We began with an antibody Fv lying across a largely helical face of an Hpt domain protein from Eubacteriales. Every structure and binding outcome here was computed rather than measured.

The target: MNVEECYTKIGGSYATAVRLFKTDERIIKYFKIMQKDTNLDVLCKALEQNDYETAFCAAHTLKGLALNMQFTALADEVSALTELLRPREANVNIMPLLSKTKQTYQTTLSYIDTCLESTERRSCCEYER

The starting design: VH: QVQLQQSGPRLVRPSQTLSLTCAISGDFKSPFLILWSWIRQSPSRGLEWLGRTISFFRILNDYAVSVKSRITVNPDTSRNQFTLQLNSVTPEDTALYYCARREEFFDDEDGVKEYWGQGTLVTVSS VL: QSALTQPASVSGSPGQSITISCTGTSSDVERLDMVSWYQQHPDKAPKVLLYEVSQRMSGVSSRFSGSKSGNTASLTISGLQAEDQADYHCSSDLGFTEVVFGGGTKLTVL

Predicted structure:
Amino acid sequence: MNVEECYTKIGGSYATAVRLFKTDERIIKYFKIMQKDTNLDVLCKALEQNDYETAFCAAHTLKGLALNMQFTALADEVSALTELLRPREANVNIMPLLSKTKQTYQTTLSYIDTCLESTERRSCCEYER
Amino acid sequence: QVQLQQSGPRLVRPSQTLSLTCAISGDFKSPFLILWSWIRQSPSRGLEWLGRTISFFRILNDYAVSVKSRITVNPDTSRNQFTLQLNSVTPEDTALYYCARREEFFDDEDGVKEYWGQGTLVTVSS
Amino acid sequence: QSALTQPASVSGSPGQSITISCTGTSSDVERLDMVSWYQQHPDKAPKVLLYEVSQRMSGVSSRFSGSKSGNTASLTISGLQAEDQADYHCSSDLGFTEVVFGGGTKLTVL
């Protein structure tokens, strides 16, 4: 799976991402940095503990990541979740939207992982003709 | 123009902690990605990357395997500073120490920029 | 041994083109996709010329170009000038977790 196909499966904008970042190689670099992210875990744990300040900060960080990387589907969901969390108090709509956002984020990381594995495997097995 | 200014001791005794500071000054733009790095140079080993801080969506640190147990780097964005602490130094840590900052931007004209400090020669000796 | 191998020295005459190689020497070294090239004059800090294999830093002459084939990256300097006499270093970011440098190449302009 190349970078363009990865963006299609994620529900993001490859055209915008490549215009901003210039090359697939740079996007792959950012994918590798993104694999180190723990903000979803922080968000989920904070909400389990009713720590809405930490939850808002984690959601706001995820929103920034999704917007900057042009992950449009994730960005829409996490933006809505960020607005539900902005008051820093309980809201009946938080948990349903968190569940949706969690699924989208995990799927996004799964496609990124597949993309990175395919890129490395293709490079190691390039033709020697 | 943007400049990196290094400060810290030039002589450190074996078993002590080496501490260096790198400060940025000049005109700033808001980069998308910041890499702060410490690199050292010696005649016997050439250039050796020690570690970095990555500022992307959060702060992440990477360290060279050879120093991972002894090194700490700390960004201080409020003071535009980046520090190195290297514990339990030996004469093998004698080197010219550099800080470097790479900035990556969305804007085509600014693209990627990289700055290096002037270098600090650190001698580890009794 | 360094994970990246460079020739110890190269030389050329003014106006010629020269190429400096940077080769991965271990199966543990990842693909050379994030190669940077640095120029270092005596008593000066390294200056980055190229990043991401072939991208020139702003203000770097088009006489400097970079390429990669397999596990070997190359820096080419065309129209060699006396001011190009310096040490040249390559680096690679292995899986974006650890940076390694080559041993360096001393370029002499005759």

Numbering runs sequentially along each chain. Antibody residues are labelled heavy or light, and all others are the target's.

Heavy Phe32, Ile54, Phe56 and Phe57 covered a hydrophobic patch that included Phe21, Tyr30, Ile33 and Leu65. Light Phe96 lay against Lys29, Lys32 and Ile33, while the antibody's acidic side chains paired with Lys22, Arg26, Lys29 and Lys36. This design was our first lead.

The first mutant took heavy isoleucine 54 to glutamate and heavy glutamate 104 to phenylalanine, and predicted target engagement fell. Heavy Ile54 had rested on Ile33, and heavy Glu104 had made a salt bridge to Lys29 and a hydrogen bond to Tyr30. The mutant could not be placed reliably, but either mismatch might have hurt: a charge against a hydrophobic surface, or a nonpolar ring among polar partners.

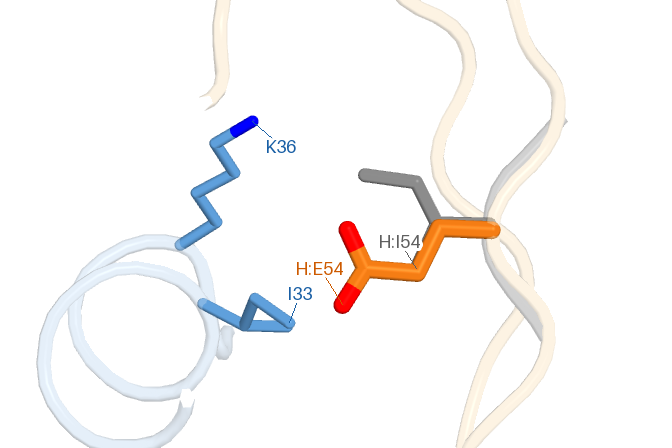
Heavy isoleucine 54 to glutamate is overlaid on the earlier pose near Ile33 and Lys36, with the old side chain gray, the new one orange and target residues blue. The close-ups each come from a single predicted structure, whose polar contacts are dashed; the discussion ignores those that don't recur across predictions.

Light glycine 95 to glutamine with light phenylalanine 96 to tyrosine had essentially no predicted effect. Light Gln95 only grazed Lys32 and Glu120. Light Tyr96 lost Ile33 but preserved the other packing and the backbone hydrogen bond to Lys36, so one ring seemed to stand in for the other. The starting design remained the current lead.

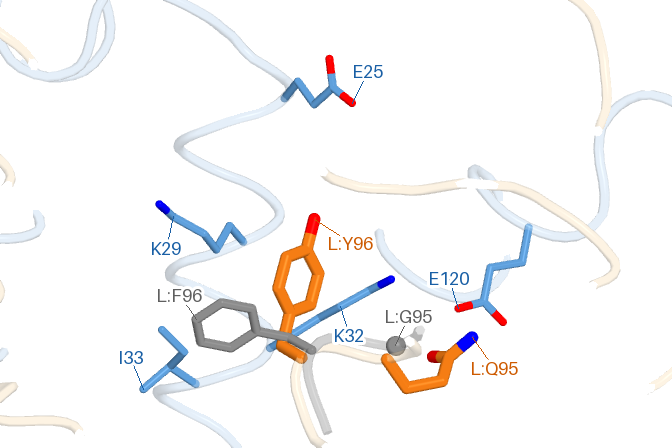
Light glycine 95 to glutamine and light phenylalanine 96 to tyrosine appear with Lys29, Lys32, Ile33 and Glu120.

With heavy phenylalanine 106 to proline and light glycine 95 to isoleucine, the complex was expected to form more readily, and both were carried forward. Heavy Pro106 kept Leu20 and Phe21 while giving up Asn68. Light Ile95 packed against Lys29 and Lys32, where glycine had offered almost nothing. That added nonpolar surface may have helped offset the salt bridges lost by heavy Asp62 and Asp108, although neither mutation was tested alone.

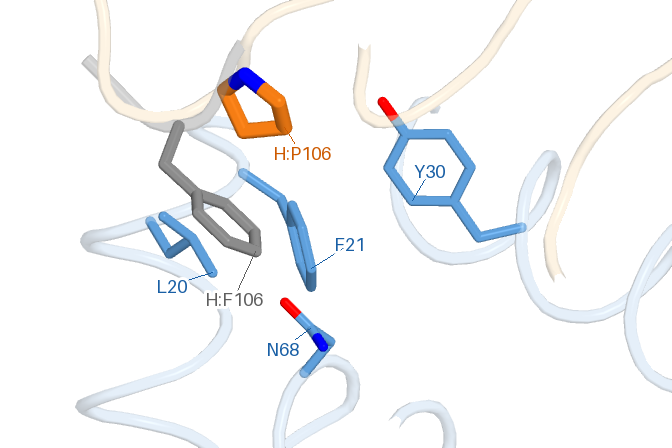
Heavy phenylalanine 106 to proline is shown with Leu20, Phe21, Tyr30 and Asn68.

As far as predicted binding went, heavy phenylalanine 56 to serine was detrimental. The ring had spanned Tyr30, Ile33 and Leu65, whereas serine scarcely reached Ile33, and heavy Ile54 lost that residue too. Presumably a small polar side chain left the hydrophobic patch underfilled.

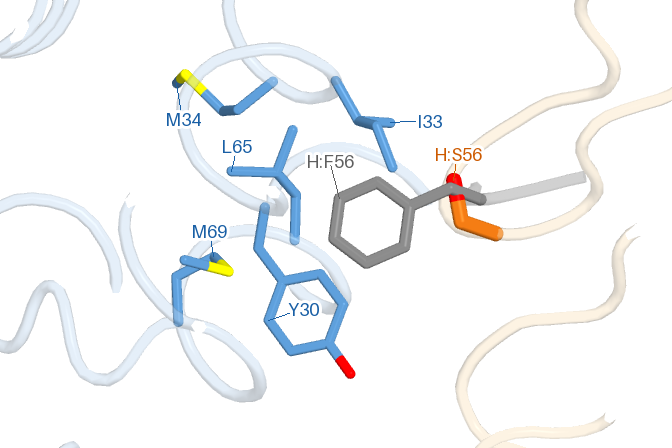
Heavy phenylalanine 56 to serine appears among Tyr30, Ile33 and Leu65.

Computationally, the mutant carrying light methionine 34 to tyrosine bound better than the current lead, and replaced it. Methionine had leaned on Glu25 and Lys29. Tyrosine packed against Glu25 and hydrogen-bonded to its backbone, suggesting that this site rewarded a side chain able to do both.

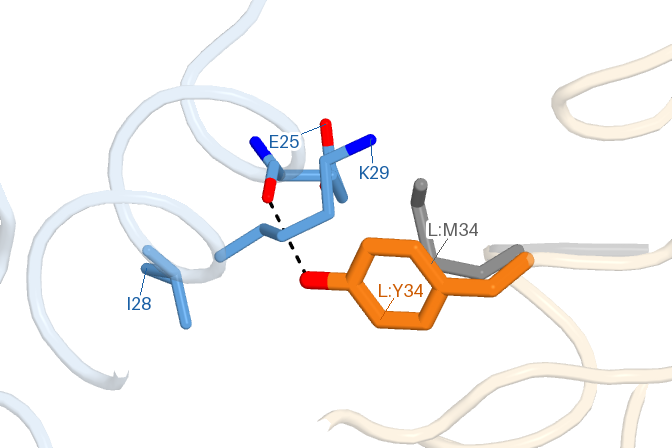
Light methionine 34 to tyrosine is drawn beside Glu25, Ile28 and Lys29.

Heavy arginine 58 to glutamine improved modelled engagement and was kept. Arginine had hydrogen-bonded to the backbone of Lys36. Glutamine retained that bond, added bonds to the backbone and side chain of Thr38, and lay against Asp37. Nearby, heavy Phe56 gained contact with Leu65, while heavy Phe57 reached Thr61 and made a backbone hydrogen bond to Asn39. The shorter, neutral side chain probably let CDR-H2 settle more closely.

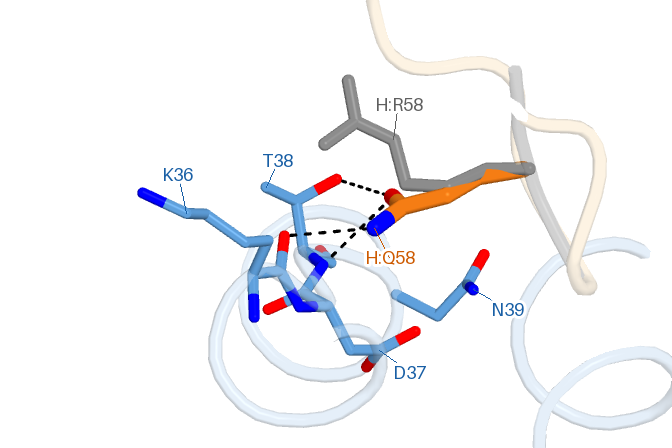
Heavy arginine 58 to glutamine is shown along the stretch from Lys36 to Asn39.

Heavy phenylalanine 56 to tyrosine was strongly unfavorable in the prediction. The new ring held on to Leu65 but lost Tyr30 and Ile33, and heavy Phe57 lost its bond to Asn39, although heavy Gln58 gained one. The only addition was a hydroxyl, which this hydrophobic site apparently could not accommodate.

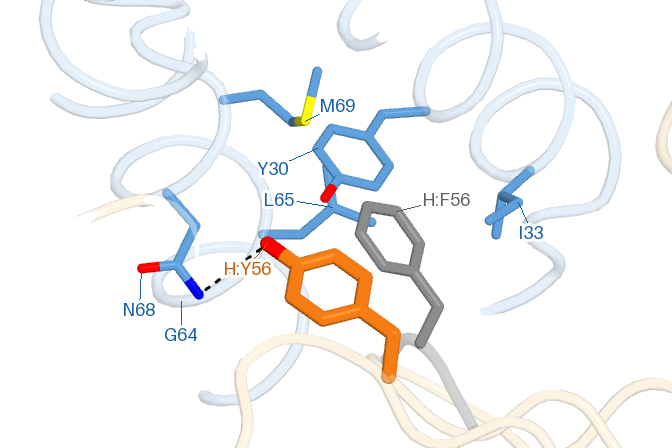
Heavy phenylalanine 56 to tyrosine appears with Tyr30, Ile33, Leu65 and Met69.

After heavy phenylalanine 32 to tyrosine and heavy isoleucine 54 to proline, the complex was predicted to form far less readily. Heavy Phe32 had contacted Phe21, Tyr30 and Asn68, and heavy Ile54 had covered Ile33. No trustworthy pose emerged, so a buried hydroxyl and a loop distorted by proline were only possible explanations.

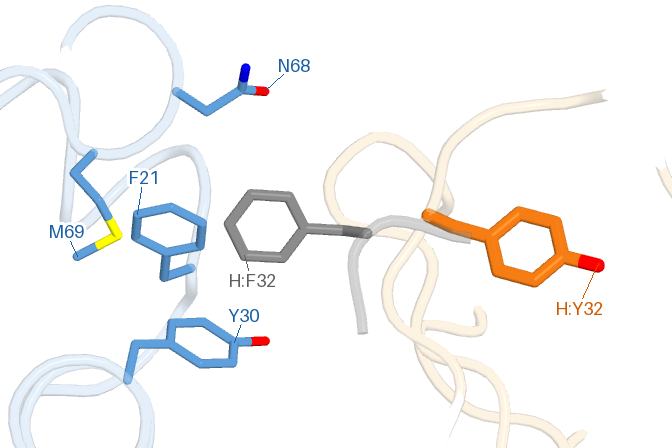
Heavy phenylalanine 32 to tyrosine is overlaid on the earlier pose near Phe21, Tyr30 and Asn68.

For modelled binding, heavy phenylalanine 56 to valine with light tyrosine 34 to phenylalanine was severely detrimental. Again the pose was uncertain. Valine was probably too short to span Tyr30, Ile33 and Leu65, and light Phe34 lacked a hydroxyl to offer the Glu25 backbone, but we could not separate the two effects.

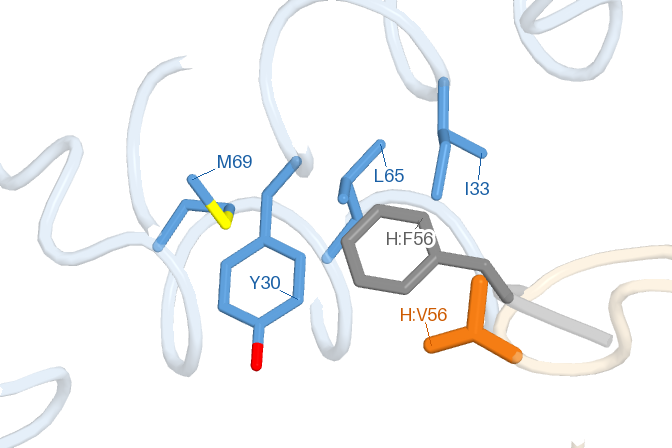
Heavy phenylalanine 56 to valine is overlaid on the earlier pose among Tyr30, Ile33 and Leu65.

The mutant carrying heavy aspartate 107 to glycine was computed to bind comparably to the current lead, and was set aside. Packing against Leu20 gave way to a hydrogen bond between the glycine and Leu20 backbones, apparently an even trade.

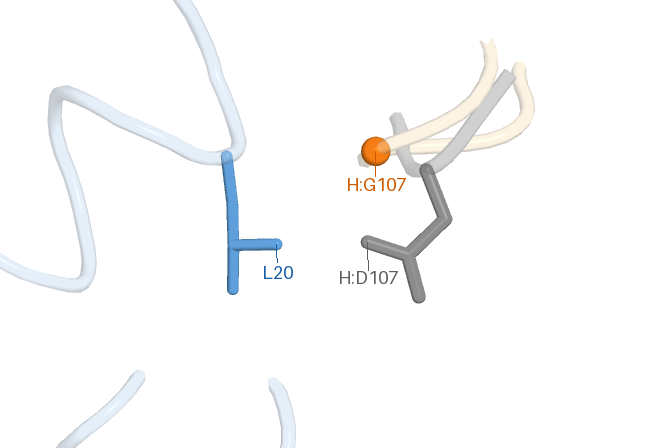
Heavy aspartate 107 to glycine is drawn next to Leu20.

Light phenylalanine 96 to glutamine reduced predicted engagement. The ring had covered Lys32, Ile33 and Lys36, of which glutamine kept only Lys32, and CDR-H2 lost hydrogen bonds to Lys36 and Asn39. A new bond from light Gln96 to Gln35 and a restored salt bridge from heavy Asp62 to Lys36 seemingly could not replace a broad ring lying on isoleucine and the lysines' hydrocarbon stems.

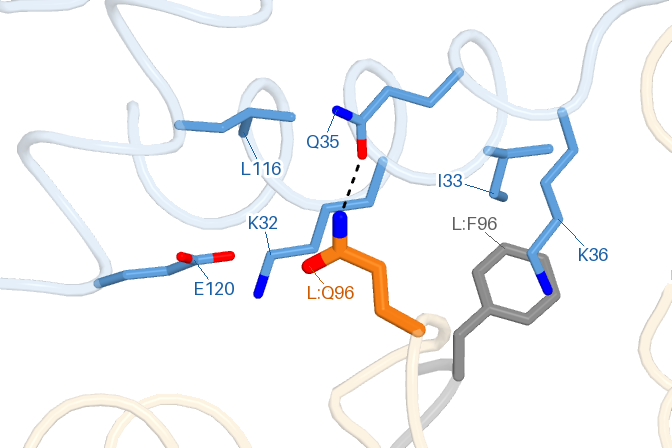
Light phenylalanine 96 to glutamine appears with Lys32, Ile33, Gln35 and Lys36.

Heavy aspartate 107 to glycine with heavy glycine 111 to aspartate was predicted to be favorable, and this mutant became the current lead. Heavy Gly107 again bonded to the Leu20 backbone. Heavy position 111, previously without a consistent partner, now formed salt bridges with Lys22 and Arg26. Since heavy Gly107 alone had been neutral, the new acid probably supplied the gain, perhaps aided by a more flexible CDR-H3.

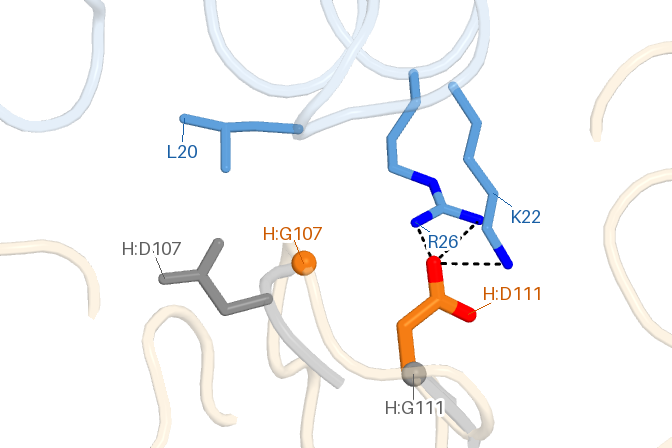
Heavy aspartate 107 to glycine and heavy glycine 111 to aspartate are shown with Leu20, Lys22 and Arg26.

With heavy glutamine 58 to serine and light valine 29 to isoleucine, the complex was expected to form about as readily, and neither was kept. Serine lost the bond to Lys36 but hydrogen-bonded to Asp37, Thr38 and Asn39, so another neutral polar residue appeared to serve. Light position 29 exchanged Tyr127 for Ser123.

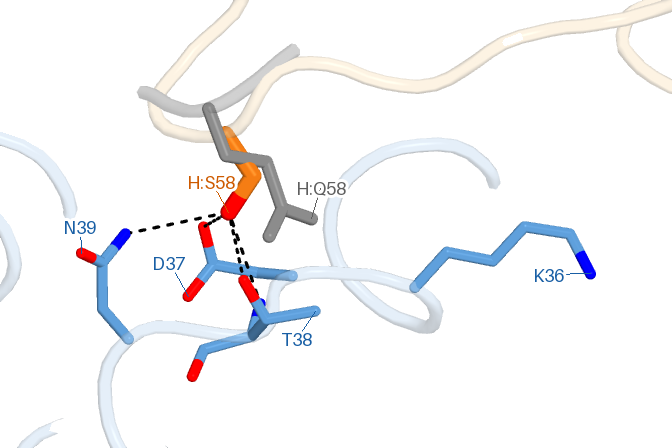
Heavy glutamine 58 to serine is drawn beside Lys36, Asp37, Thr38 and Asn39.

In terms of computed binding, heavy aspartate 111 to glutamate with light valine 29 to asparagine was neutral, leaving the current lead in place. Glutamate still touched Lys22 but formed a salt bridge only with Arg26. Light position 29 lost Tyr127, and heavy Gly107 lost its bond to Leu20. The contacts did not explain why these losses cost so little.

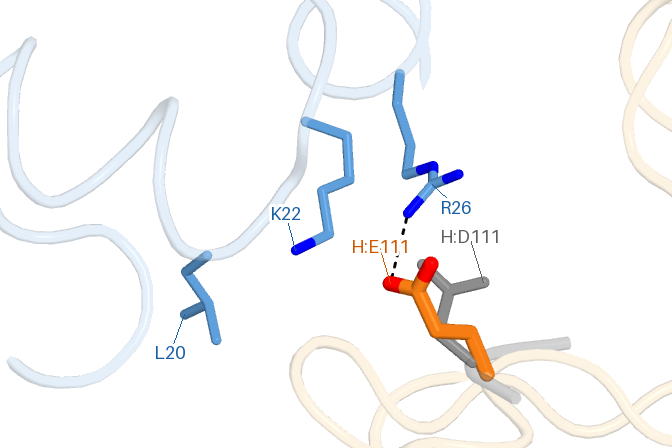
Heavy aspartate 111 to glutamate appears with Leu20, Lys22 and Arg26.

Computationally, the mutant with light glutamate 30 to aspartate bound much like the current lead, and was not adopted. A salt bridge to Lys32 and contact with Thr119 gave way to a hydrogen bond with Ser123, while light Ile95 lost Ile33. This part of the interface seemed tolerant.

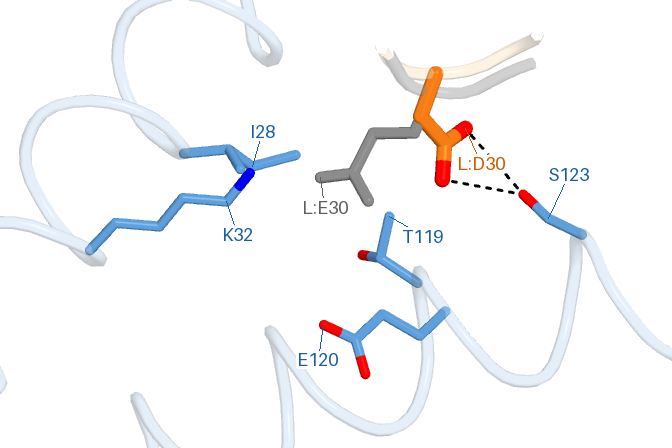
Light glutamate 30 to aspartate is shown near Lys32, Thr119 and Ser123.

The best design overall carried heavy Gln58, Pro106, Gly107 and Asp111, together with light Tyr34 and Ile95. It ranked far above the start in predicted binding, with a confidently modelled interface.

Its sequence: VH: QVQLQQSGPRLVRPSQTLSLTCAISGDFKSPFLILWSWIRQSPSRGLEWLGRTISFFQILNDYAVSVKSRITVNPDTSRNQFTLQLNSVTPEDTALYYCARREEFPGDEDDVKEYWGQGTLVTVSS VL: QSALTQPASVSGSPGQSITISCTGTSSDVERLDYVSWYQQHPDKAPKVLLYEVSQRMSGVSSRFSGSKSGNTASLTISGLQAEDQADYHCSSDLIFTEVVFGGGTKLTVL

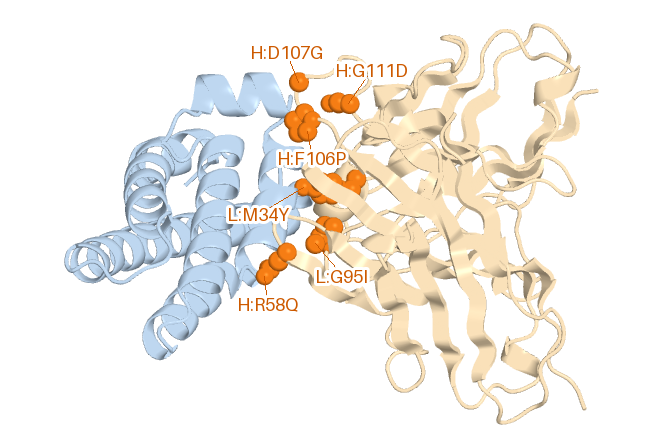
The whole final complex is shown with the target pale blue, the antibody pale orange and the side chains that differ from the start as orange spheres.

So what did this target want? The predictions favored hydrophobic cover over Phe21, Tyr30, Ile33 and Leu65, most clearly from heavy Phe56, accompanied by heavy Phe32, Ile54 and Phe57. They favored an aromatic ring at light 96 and, as a pair, heavy Pro106 and light Ile95. Around that core they preferred a neutral hydrogen-bonding residue at heavy 58, tyrosine at light 34, and an acid at heavy 111 facing Lys22 and Arg26, with heavy Glu104 still paired to Lys29. They argued against shrinking heavy Phe56 or bringing polar groups onto the hydrophobic patch, where even one hydroxyl could carry a large predicted cost.